Mutations on a Helical Minibinder at a Mixed Greasy and Charged Site

How can a small protein hold a surface that is oily in one place and charged in the next? The target here is a winged helix-turn-helix transcriptional regulator from Ferrovibrio, a member of a family that typically binds DNA. The chosen site sets tryptophans, methionines and alanines beside arginines, lysines and acids. A binder must cover the greasy parts without leaving the charged groups unpaired. The working design is a 64-residue minibinder made of four helices. Every structure and outcome below comes from a structure prediction model, and no assay has tested any of them.

Target sequence: MKGKPQALSPPAQDFALPPPMPDGTEFCLCFQLRAAARRASALYAERLSPIGLGLPQYSLVGMAWACEKRNGRPPSITELAAALDLDRTTLSRNLKPMIAAGLVEVAPSGHGRAKLVRATREGRAAYRAGVELWRAAQDEAHVALGGQFDGLMQALETTIAGLPAAAGKTIANDL

Starting design: MKLSSFSYEERKEMYDAFVEWLESDDSGEESFLRFLSKLMPDVYEAFIKDGFSFFVRFIRFLFR

Structure prediction before any mutation:
Amino acid sequence: MKGKPQALSPPAQDFALPPPMPDGTEFCLCFQLRAAARRASALYAERLSPIGLGLPQYSLVGMAWACEKRNGRPPSITELAAALDLDRTTLSRNLKPMIAAGLVEVAPSGHGRAKLVRATREGRAAYRAGVELWRAAQDEAHVALGGQFDGLMQALETTIAGLPAAAGKTIANDL
Amino acid sequence: MKLSSFSYEERKEMYDAFVEWLESDDSGEESFLRFLSKLMPDVYEAFIKDGFSFFVRFIRFLFR
């Protein structure tokens, strides 16, 4: 006569939270990606702290400057949101403190309803000051991942290309 | 097209060249084309085809 498996009660020990780092038993892609993103965000935020910009603001100044340098005019709000792959709410959230700090400015285009975003002299100086800091964060991440760095970047590209895109959003009249 | 094939060290060198371009006296589309032509012919051909769309993807590749 074969015994039946007994009903399991939740063990008290299993209710304890797992350690801060994944232990290799987690299956959920979303939890793994979110944990990795938090760790990466913390690294870059710490390294960039001397210039007072988070990574999103640092990327914003760089993109606005590069667009103007290439095109001969600053990008519109719509162009910058598209270039940064950001929705309206996120772009506005990043722009407001940078405008207040004098790192970017927003001005009419002259002949339309479009607003243009320009990296100011102070914004360009802040971007330049962050180059070595951003480099240090990249180097630290590369060392930490070692031989896995390129493989991870490739897997992330595959993930982004293969999973459904977030609902697209365009900056309308946020300012 | 094969931006993902560049090694970490190649990306660092491209980023350094990008920063030099940002600070140079050159501006406009021709300035960007000269910058690209120093990197690789494949990047130049992609720019000719897709223009601003490629530019955005390339800048994202460098620091995003």
């Amino acid at each position: 006569m074969k015994g039946k498996p007994q009903a399991l009660s939740p063990p008290a020990q299993d209710f304890a939270l797992p350690p801060p780092m994944p232990d290799g038993t987690e299956f959920c892609l979303c939890f793994q990606l979110r944990a990795a993103a938090r760790r990466a965000s913390a690294l870059y935020a710490e390294r960039l702290s001397p210039i007072g910009l988070g990574l999103p603001q640092y990327s914003l100044v760089g993109m606005a400057w590069a667009c103007e340098k290439r095109n001969g005019r600053p990008p519109s709000i719509t162009e910058l949101a598209a270039a940064l792959d950001l929705d309206r709410t996120t772009l506005s959230r990043n722009l407001k403190p940078m405008i207040a700090a004098g790192l970017v400015e927003v001005a009419p285009s002259g002949h339309g309803r479009a607003k243009l975003v320009r990296a100011t002299r102070e914004g360009r100086a802040a971007y330049r000051a962050g180059v070595e800091l951003w480099r240090a964060a990249q180097d630290e991440a590369h060392v930490a991942l070692g031989g896995q760095f390129d493989g991870l970047m490739q897997a992330l590209e595959t993930t982004i290309a293969g999973l459904p895109a977030a609902a697209g959003k365009t900056i309308a009249n946020d300012l | 097209m094969k931006l993902s094939s560049f090694s970490y060290e190649e990306r660092k060198e491209m980023y350094d060249a990008f920063v030099e371009w940002l600070e140079s006296d050159d501006s406009g589309e021709e300035s960007f084309l000269r910058f690209l032509s120093k990197l690789m012919p494949d990047v130049y051909e992609a720019f000719i085809k897709d223009g601003f769309s490629f530019f955005v993807r390339f800048i994202r590749f460098l620091f995003r």

The binder's helix 1 runs along much of the site. Its L22 sits against the target's W65, A66 and Y127, while its D16 forms a salt bridge with the target's R135. Helix 4 brings F52, F55, V56, I59, R60 and F63 to the target, and helix 2 and the loop before it meet the target's K69 and R70.

1. What happens when F32D and F63V are made together? In the working design, F32 on helix 2 lies against the target's R70, and F63 near the end of helix 4 touches S59 and W134. The predicted effect is neutral, so the working design stays as it was. D32 forms a salt bridge with R70, but the binder's E29 loses its own. V63 keeps S59 and gives up W134. One charge pair has probably just replaced another, though the pair of mutations cannot be separated.

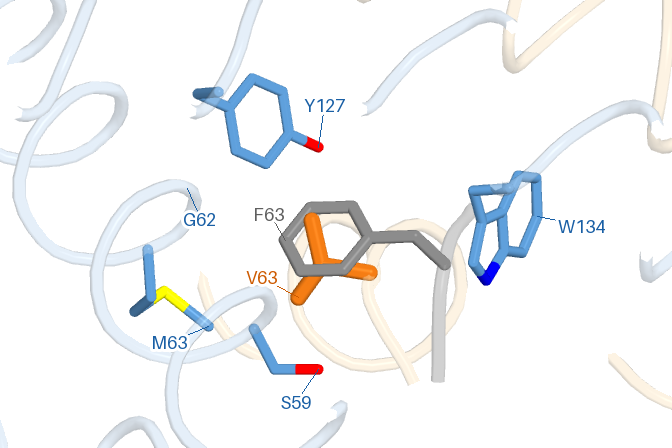
Close-up of F63V, with the old side chain in gray, the new one in orange and the target's S59, G62, M63, Y127 and W134 in blue. Dashes in these pictures mark polar contacts in a single prediction; only those that persist from model to model count as bonds in the text.

2. Can the start of helix 2 be rebuilt with S27G and E29Y? S27, in the loop before the helix, makes only slight contact with the target's K69. E29 pairs with R70 through a salt bridge and a hydrogen bond between backbones. For this candidate the model predicts a neutral effect, and neither mutation is kept. Y29 hydrogen bonds to R70 and lies against it, while the binder's F32 loses its contact there. The tyrosine's new contacts may roughly repay the lost charge pair.

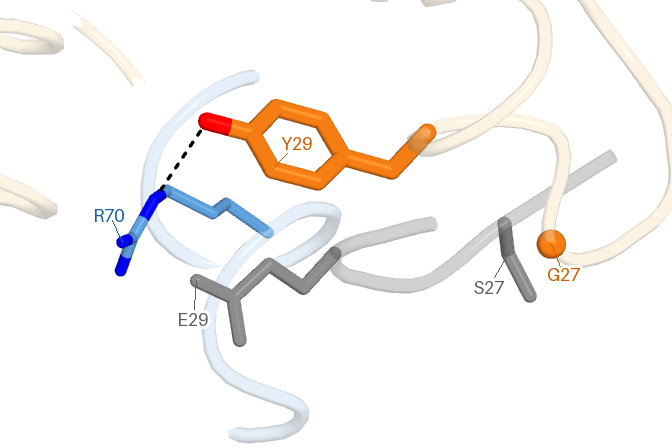
Close-up of E29Y and S27G, with the old binder laid onto the new pose and the target's R70 drawn.

3. Does position 23 on helix 1 prefer a charge or a greasy side chain? E23L puts the question. E23 lies against the target's R128 and forms a salt bridge with it. The predicted effect is neutral, and E23 stays. L23 touches both W65 and R128, so greasy contact with the tryptophan may offset the missing charge pair.

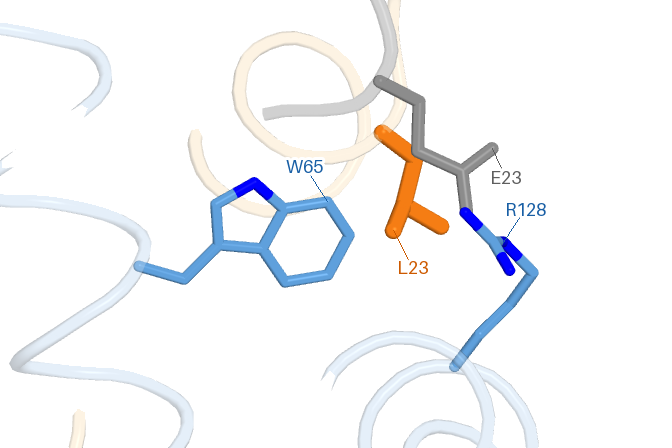
Close-up of E23L, with the target's W65 and R128 drawn.

4. What does one added hydroxyl do at position 52? F52, on helix 4, touches the target's C67, R70 and N71, and F52Y keeps the ring while making its edge polar. Again the predicted effect is neutral, and F52 remains. Y52 holds on to R70 but loses C67 and N71, and its hydroxyl shows no hydrogen bond to the target. The retained ring contact may be what keeps the change small.

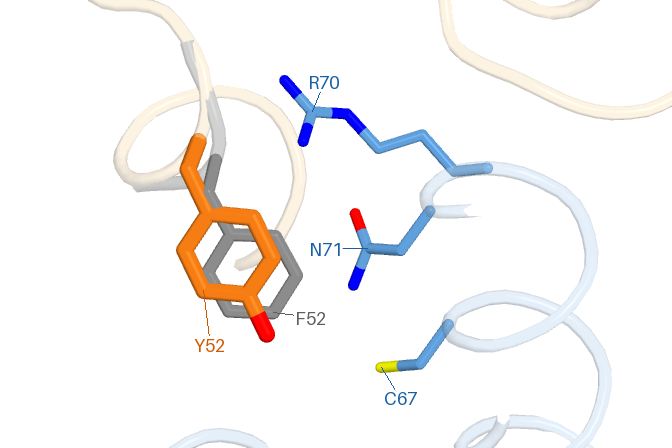
Close-up of F52Y, with the target's C67, R70 and N71 drawn.

5. Could a polar side chain serve at position 22? L22 sits in the middle of the helix 1 contact, against the target's W65, A66 and Y127, and L22N replaces it with an amide. This time the predicted effect is negative, and L22 is kept. N22 still reaches W65 and now meets K69, but A66 and Y127 are lost. An amide is probably a poor match for such a greasy patch.

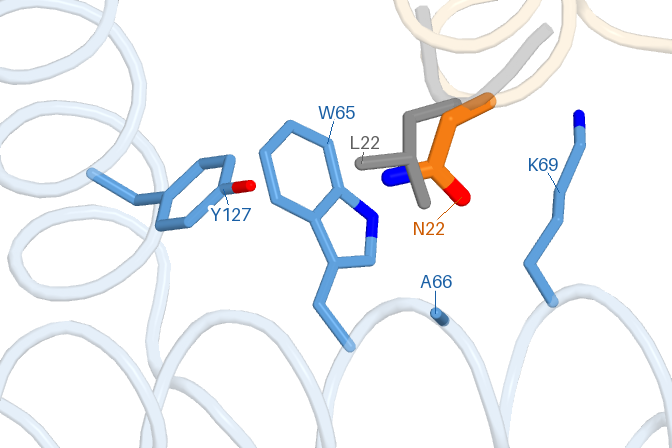
Close-up of L22N, with the target's W65, A66, K69 and Y127 drawn.

6. Is the large ring at position 47 needed? F47, on helix 3, touches the target only at R70, and F47I swaps the ring for a smaller greasy side chain. The predicted effect is positive, and F47I joins the working design. Yet I47 has no steady contact with the target. The binder's R64 gains a salt bridge with E157 and contacts with Q138 and M153, but the same gains came with L22N, which did worse. The contacts therefore do not explain the improvement.

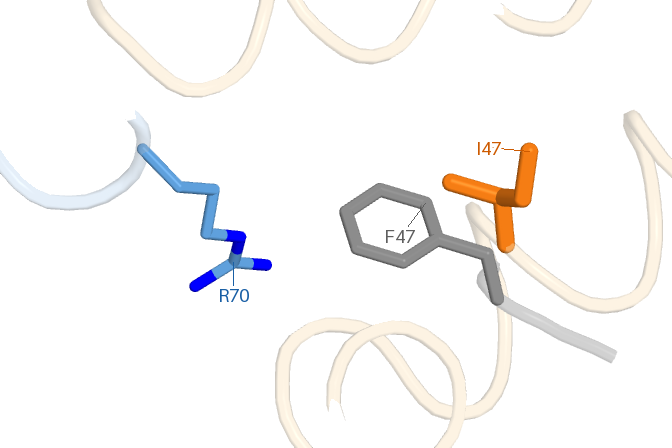
Close-up of F47I, with the target's R70 drawn.

7. What does K2M change in the loop that opens the chain? In the working design, K2 has no steady contact with the target. The predicted effect is neutral, and the lysine stays. M2 finds no steady partner either, which plausibly explains why trading charge for grease matters so little here.

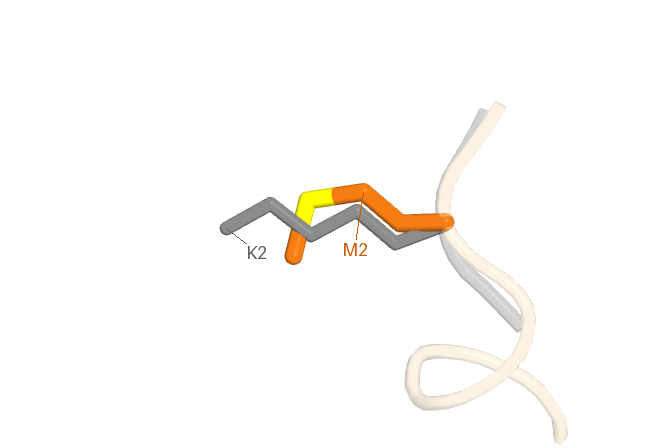
Close-up of K2M, where no target residue is close enough to be drawn.

8. How does F52Y fare now that I47 is in place? F52 still touches the target's C67, R70 and N71. Here the predicted effect is negative, and the phenylalanine stays. Y52 keeps R70 and N71 but loses C67, and its hydroxyl again shows no hydrogen bond to the target. A polar group near C67 may be a poor trade, though the contacts do not settle why the cost shows here and not before.

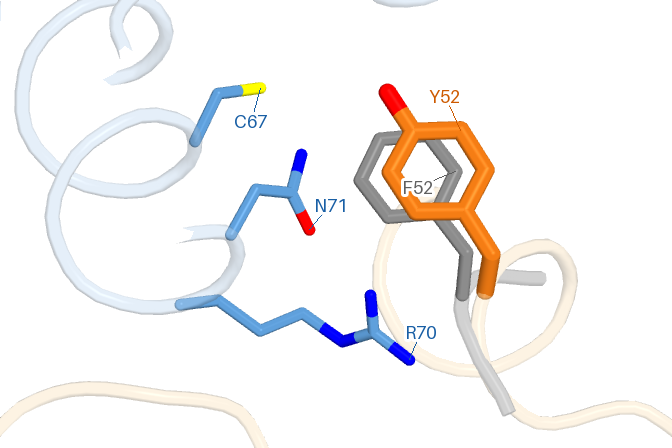
Close-up of F52Y with I47 present, and the target's C67, R70 and N71 drawn.

9. Does a subtle swap matter at a position that hardly meets the target? L62, on helix 4, only grazes W134, and L62M exchanges one greasy side chain for another. The predicted effect is strongly negative, so L62 is retained. M62 grazes W134 just as lightly, and its own contacts cannot account for so large a drop. Leucine may matter more to the packing inside the binder, but that is a guess.

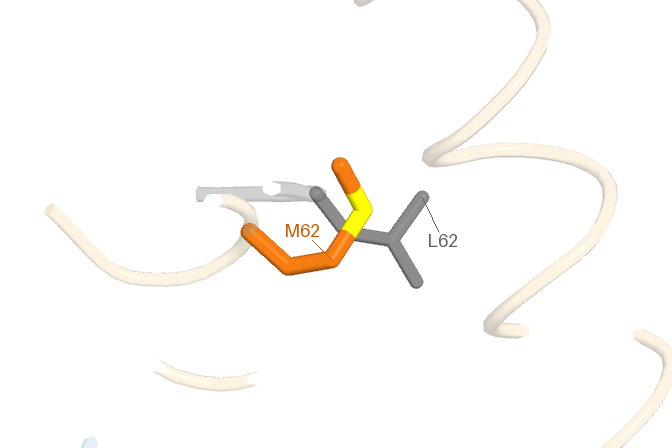
Close-up of L62M, where no target residue is close enough to be drawn.

10. What if the end of helix 4 becomes smaller at one position and polar at another? This candidate combines I59V and F63Q. I59 lies against the target's M63, and F63 against W134. The predicted effect is positive, and both mutations are carried forward. V59 touches M63 and A66, while Q63 hydrogen bonds to S59 and Y127. An amide can pair with these polar groups where phenylalanine cannot, which may be the reason, although the two mutations arrive together and cannot be credited separately.

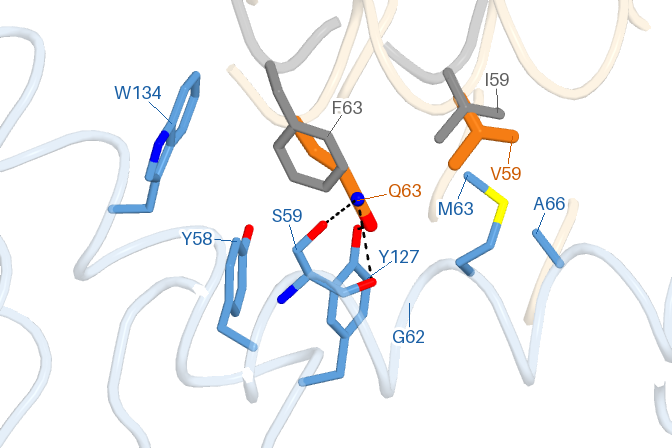
Close-up of F63Q and I59V, with the target's Y58, S59, G62, M63, A66, Y127 and W134 drawn.

11. Does K2M behave differently on the updated working design? K2 still has no steady contact with the target. The model calls the effect neutral, and K2 stays. M2 is equally without a partner, so there is little at this position for the swap to gain or lose.

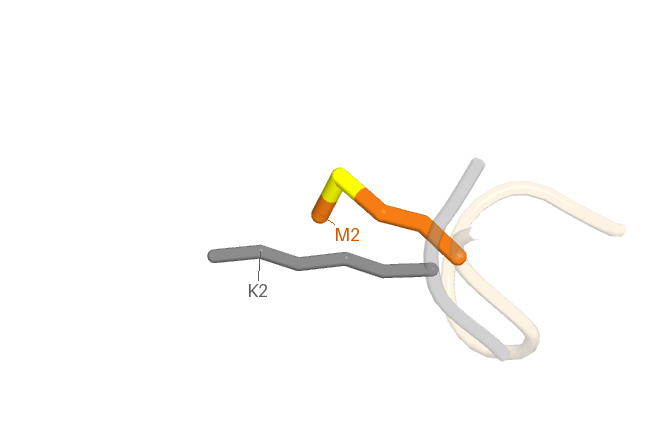
Close-up of K2M on the updated design, where no target residue is close enough to be drawn.

12. And what of E23L in this new setting? E23 now touches the target's W65 as well as R128, and keeps its salt bridge with R128. The predicted effect is positive, and E23L enters the working design. L23 stays against both residues, and its backbone hydrogen bonds to R128. Elsewhere, the binder's K2 forms a salt bridge with E157. A greasy side chain suits W65, but the contacts do not show why the gain appears only in this background.

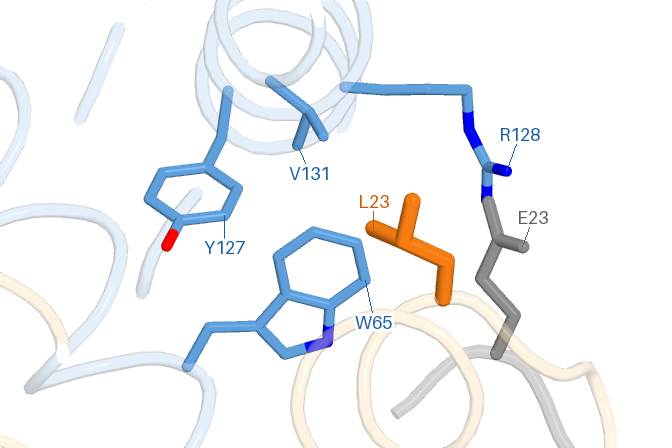
Close-up of E23L on the updated design, with the target's W65, Y127, R128 and V131 drawn.

13. Can another greasy side chain stand in for L22? L22 lies against the target's W65, A66 and Y127, and its backbone hydrogen bonds to K69. L22M keeps the position nonpolar. The predicted effect is strongly negative, and the leucine remains. M22 touches the same three residues, but the backbone bond to K69 is gone, as is the salt bridge between K2 and E157. Methionine's longer, more flexible chain may fit this spot less well.

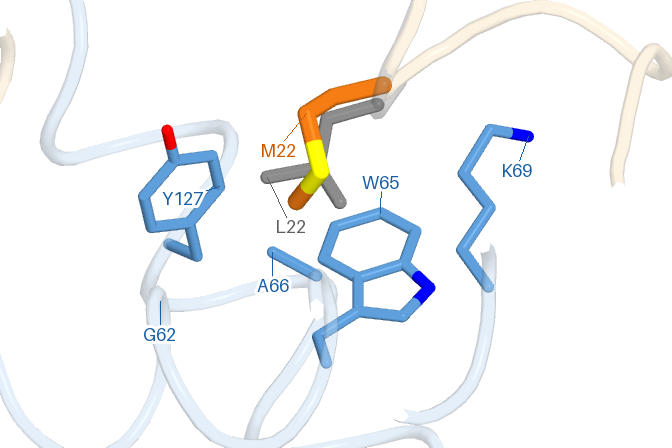
Close-up of L22M, with the target's G62, W65, A66, K69 and Y127 drawn.

14. Is a shorter polar residue enough at position 63? Q63 hydrogen bonds to the backbone of S59 and to Y127, and also rests against S59 and G62. Q63S keeps a polar group but shortens the side chain. The predicted effect is strongly negative, and Q63 stays. S63 makes only glancing contact with L55, S59 and W134, and both hydrogen bonds disappear. Serine is probably too short to replace them.

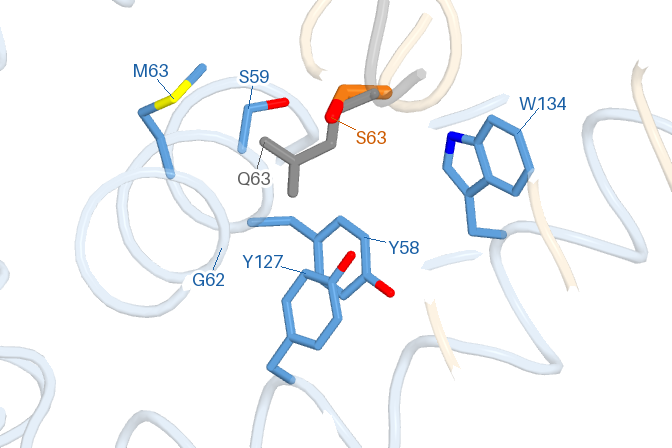
Close-up of Q63S, with the target's Y58, S59, G62, M63, Y127 and W134 drawn.

15. What do two changes of ring and bulk do together? In Y15H and V56F, Y15 on helix 1 touches the target's W134, and V56 on helix 4 touches M63 and A83. The predicted effect is negative, and neither mutation is kept. H15 meets W134 and R135, and F56 adds C67 to its contacts, but the neighboring F52 loses C67 and R70. The bulkier F56 may be displacing F52, though neither mutation can be blamed alone.

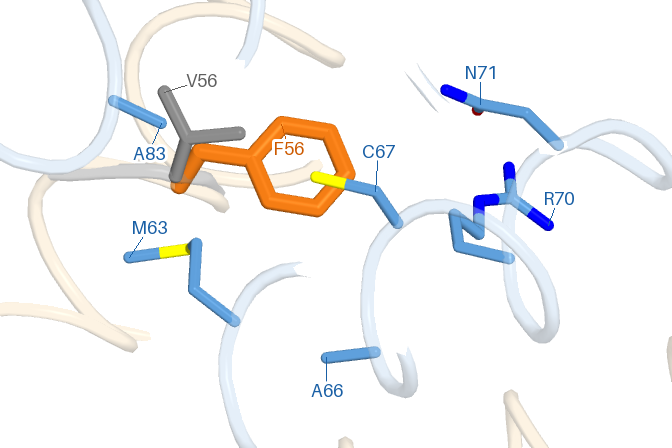
Close-up of V56F, with the target's M63, A66, C67, R70, N71 and A83 drawn.

16. Could an aromatic ring take over from R60? This arginine, on helix 4, uses its side chain to hydrogen bond to the backbone of the target's A83, and it also touches L84. With R60Y, the predicted effect is strongly negative, and the arginine is kept. Y60 touches M63 and L84 but makes no hydrogen bond to A83, and R64 loses its own bond to the backbone of L84. Greasy contact probably does not make up for the lost polar pairing.

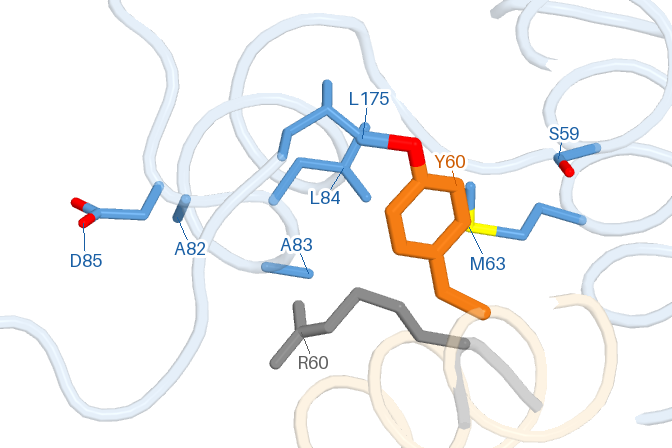
Close-up of R60Y, with the target's S59, M63, A82, A83, L84, D85 and L175 drawn.

17. Since R70 is positively charged, would an acid serve better than a ring at position 52? F52 touches the target's C67, R70 and N71, and F52E offers a negative charge instead. The predicted effect is negative, and F52 stays. E52 does form a salt bridge with R70, but its contacts with C67 and N71 are gone. One charge pair is probably not enough to replace the ring's broader contact.

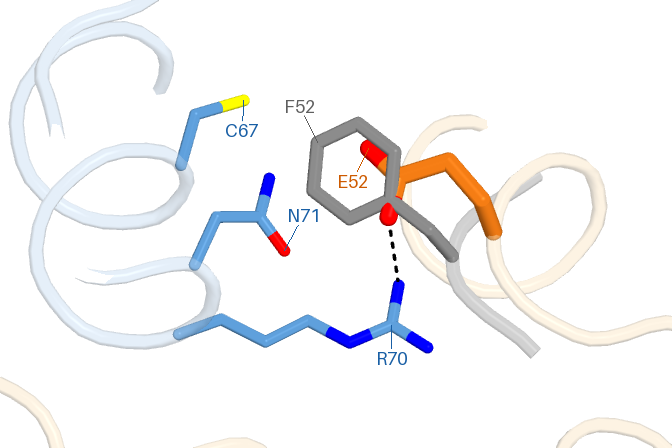
Close-up of F52E, with the target's C67, R70 and N71 drawn.

Which design stands at the end? It is the working design carrying F47I, I59V, F63Q and E23L, and its predicted improvement over the start is large.

Final design: MKLSSFSYEERKEMYDAFVEWLLSDDSGEESFLRFLSKLMPDVYEAIIKDGFSFFVRFVRFLQR

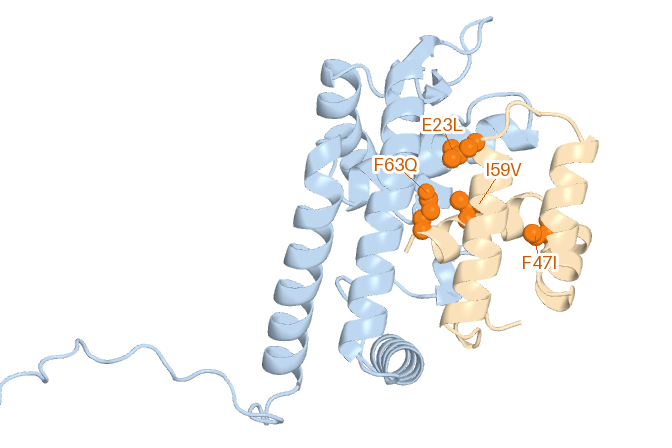
The whole final complex, with the target in pale blue, the binder in pale orange and the side chains that differ from the start shown as orange spheres.

What, then, does this target want from a binder? The predictions favor leucine at position 22, against W65, A66 and Y127, since both a polar and a more flexible replacement do worse. They favor phenylalanine at 52, over C67, R70 and N71: tyrosine is neutral at best, and glutamate does worse despite its salt bridge. At 60 they favor arginine, which reaches the backbone of A83. At 63 they favor glutamine, long enough to hydrogen bond with S59 and Y127, and serine is a poor substitute.

Other lessons carry more doubt. Leucine at 23 helps only in the later background, and valine at 59 has been tried only alongside Q63. Isoleucine at 47 and leucine at 62 are favored for reasons the target contacts do not reveal. K2M is neutral, but it was tried only before K2 gained its salt bridge with E157. What the predictions advise against is a polar group in the greasy patch under L22, a side chain too short for its partners, and a salt bridge bought by giving up broad contact.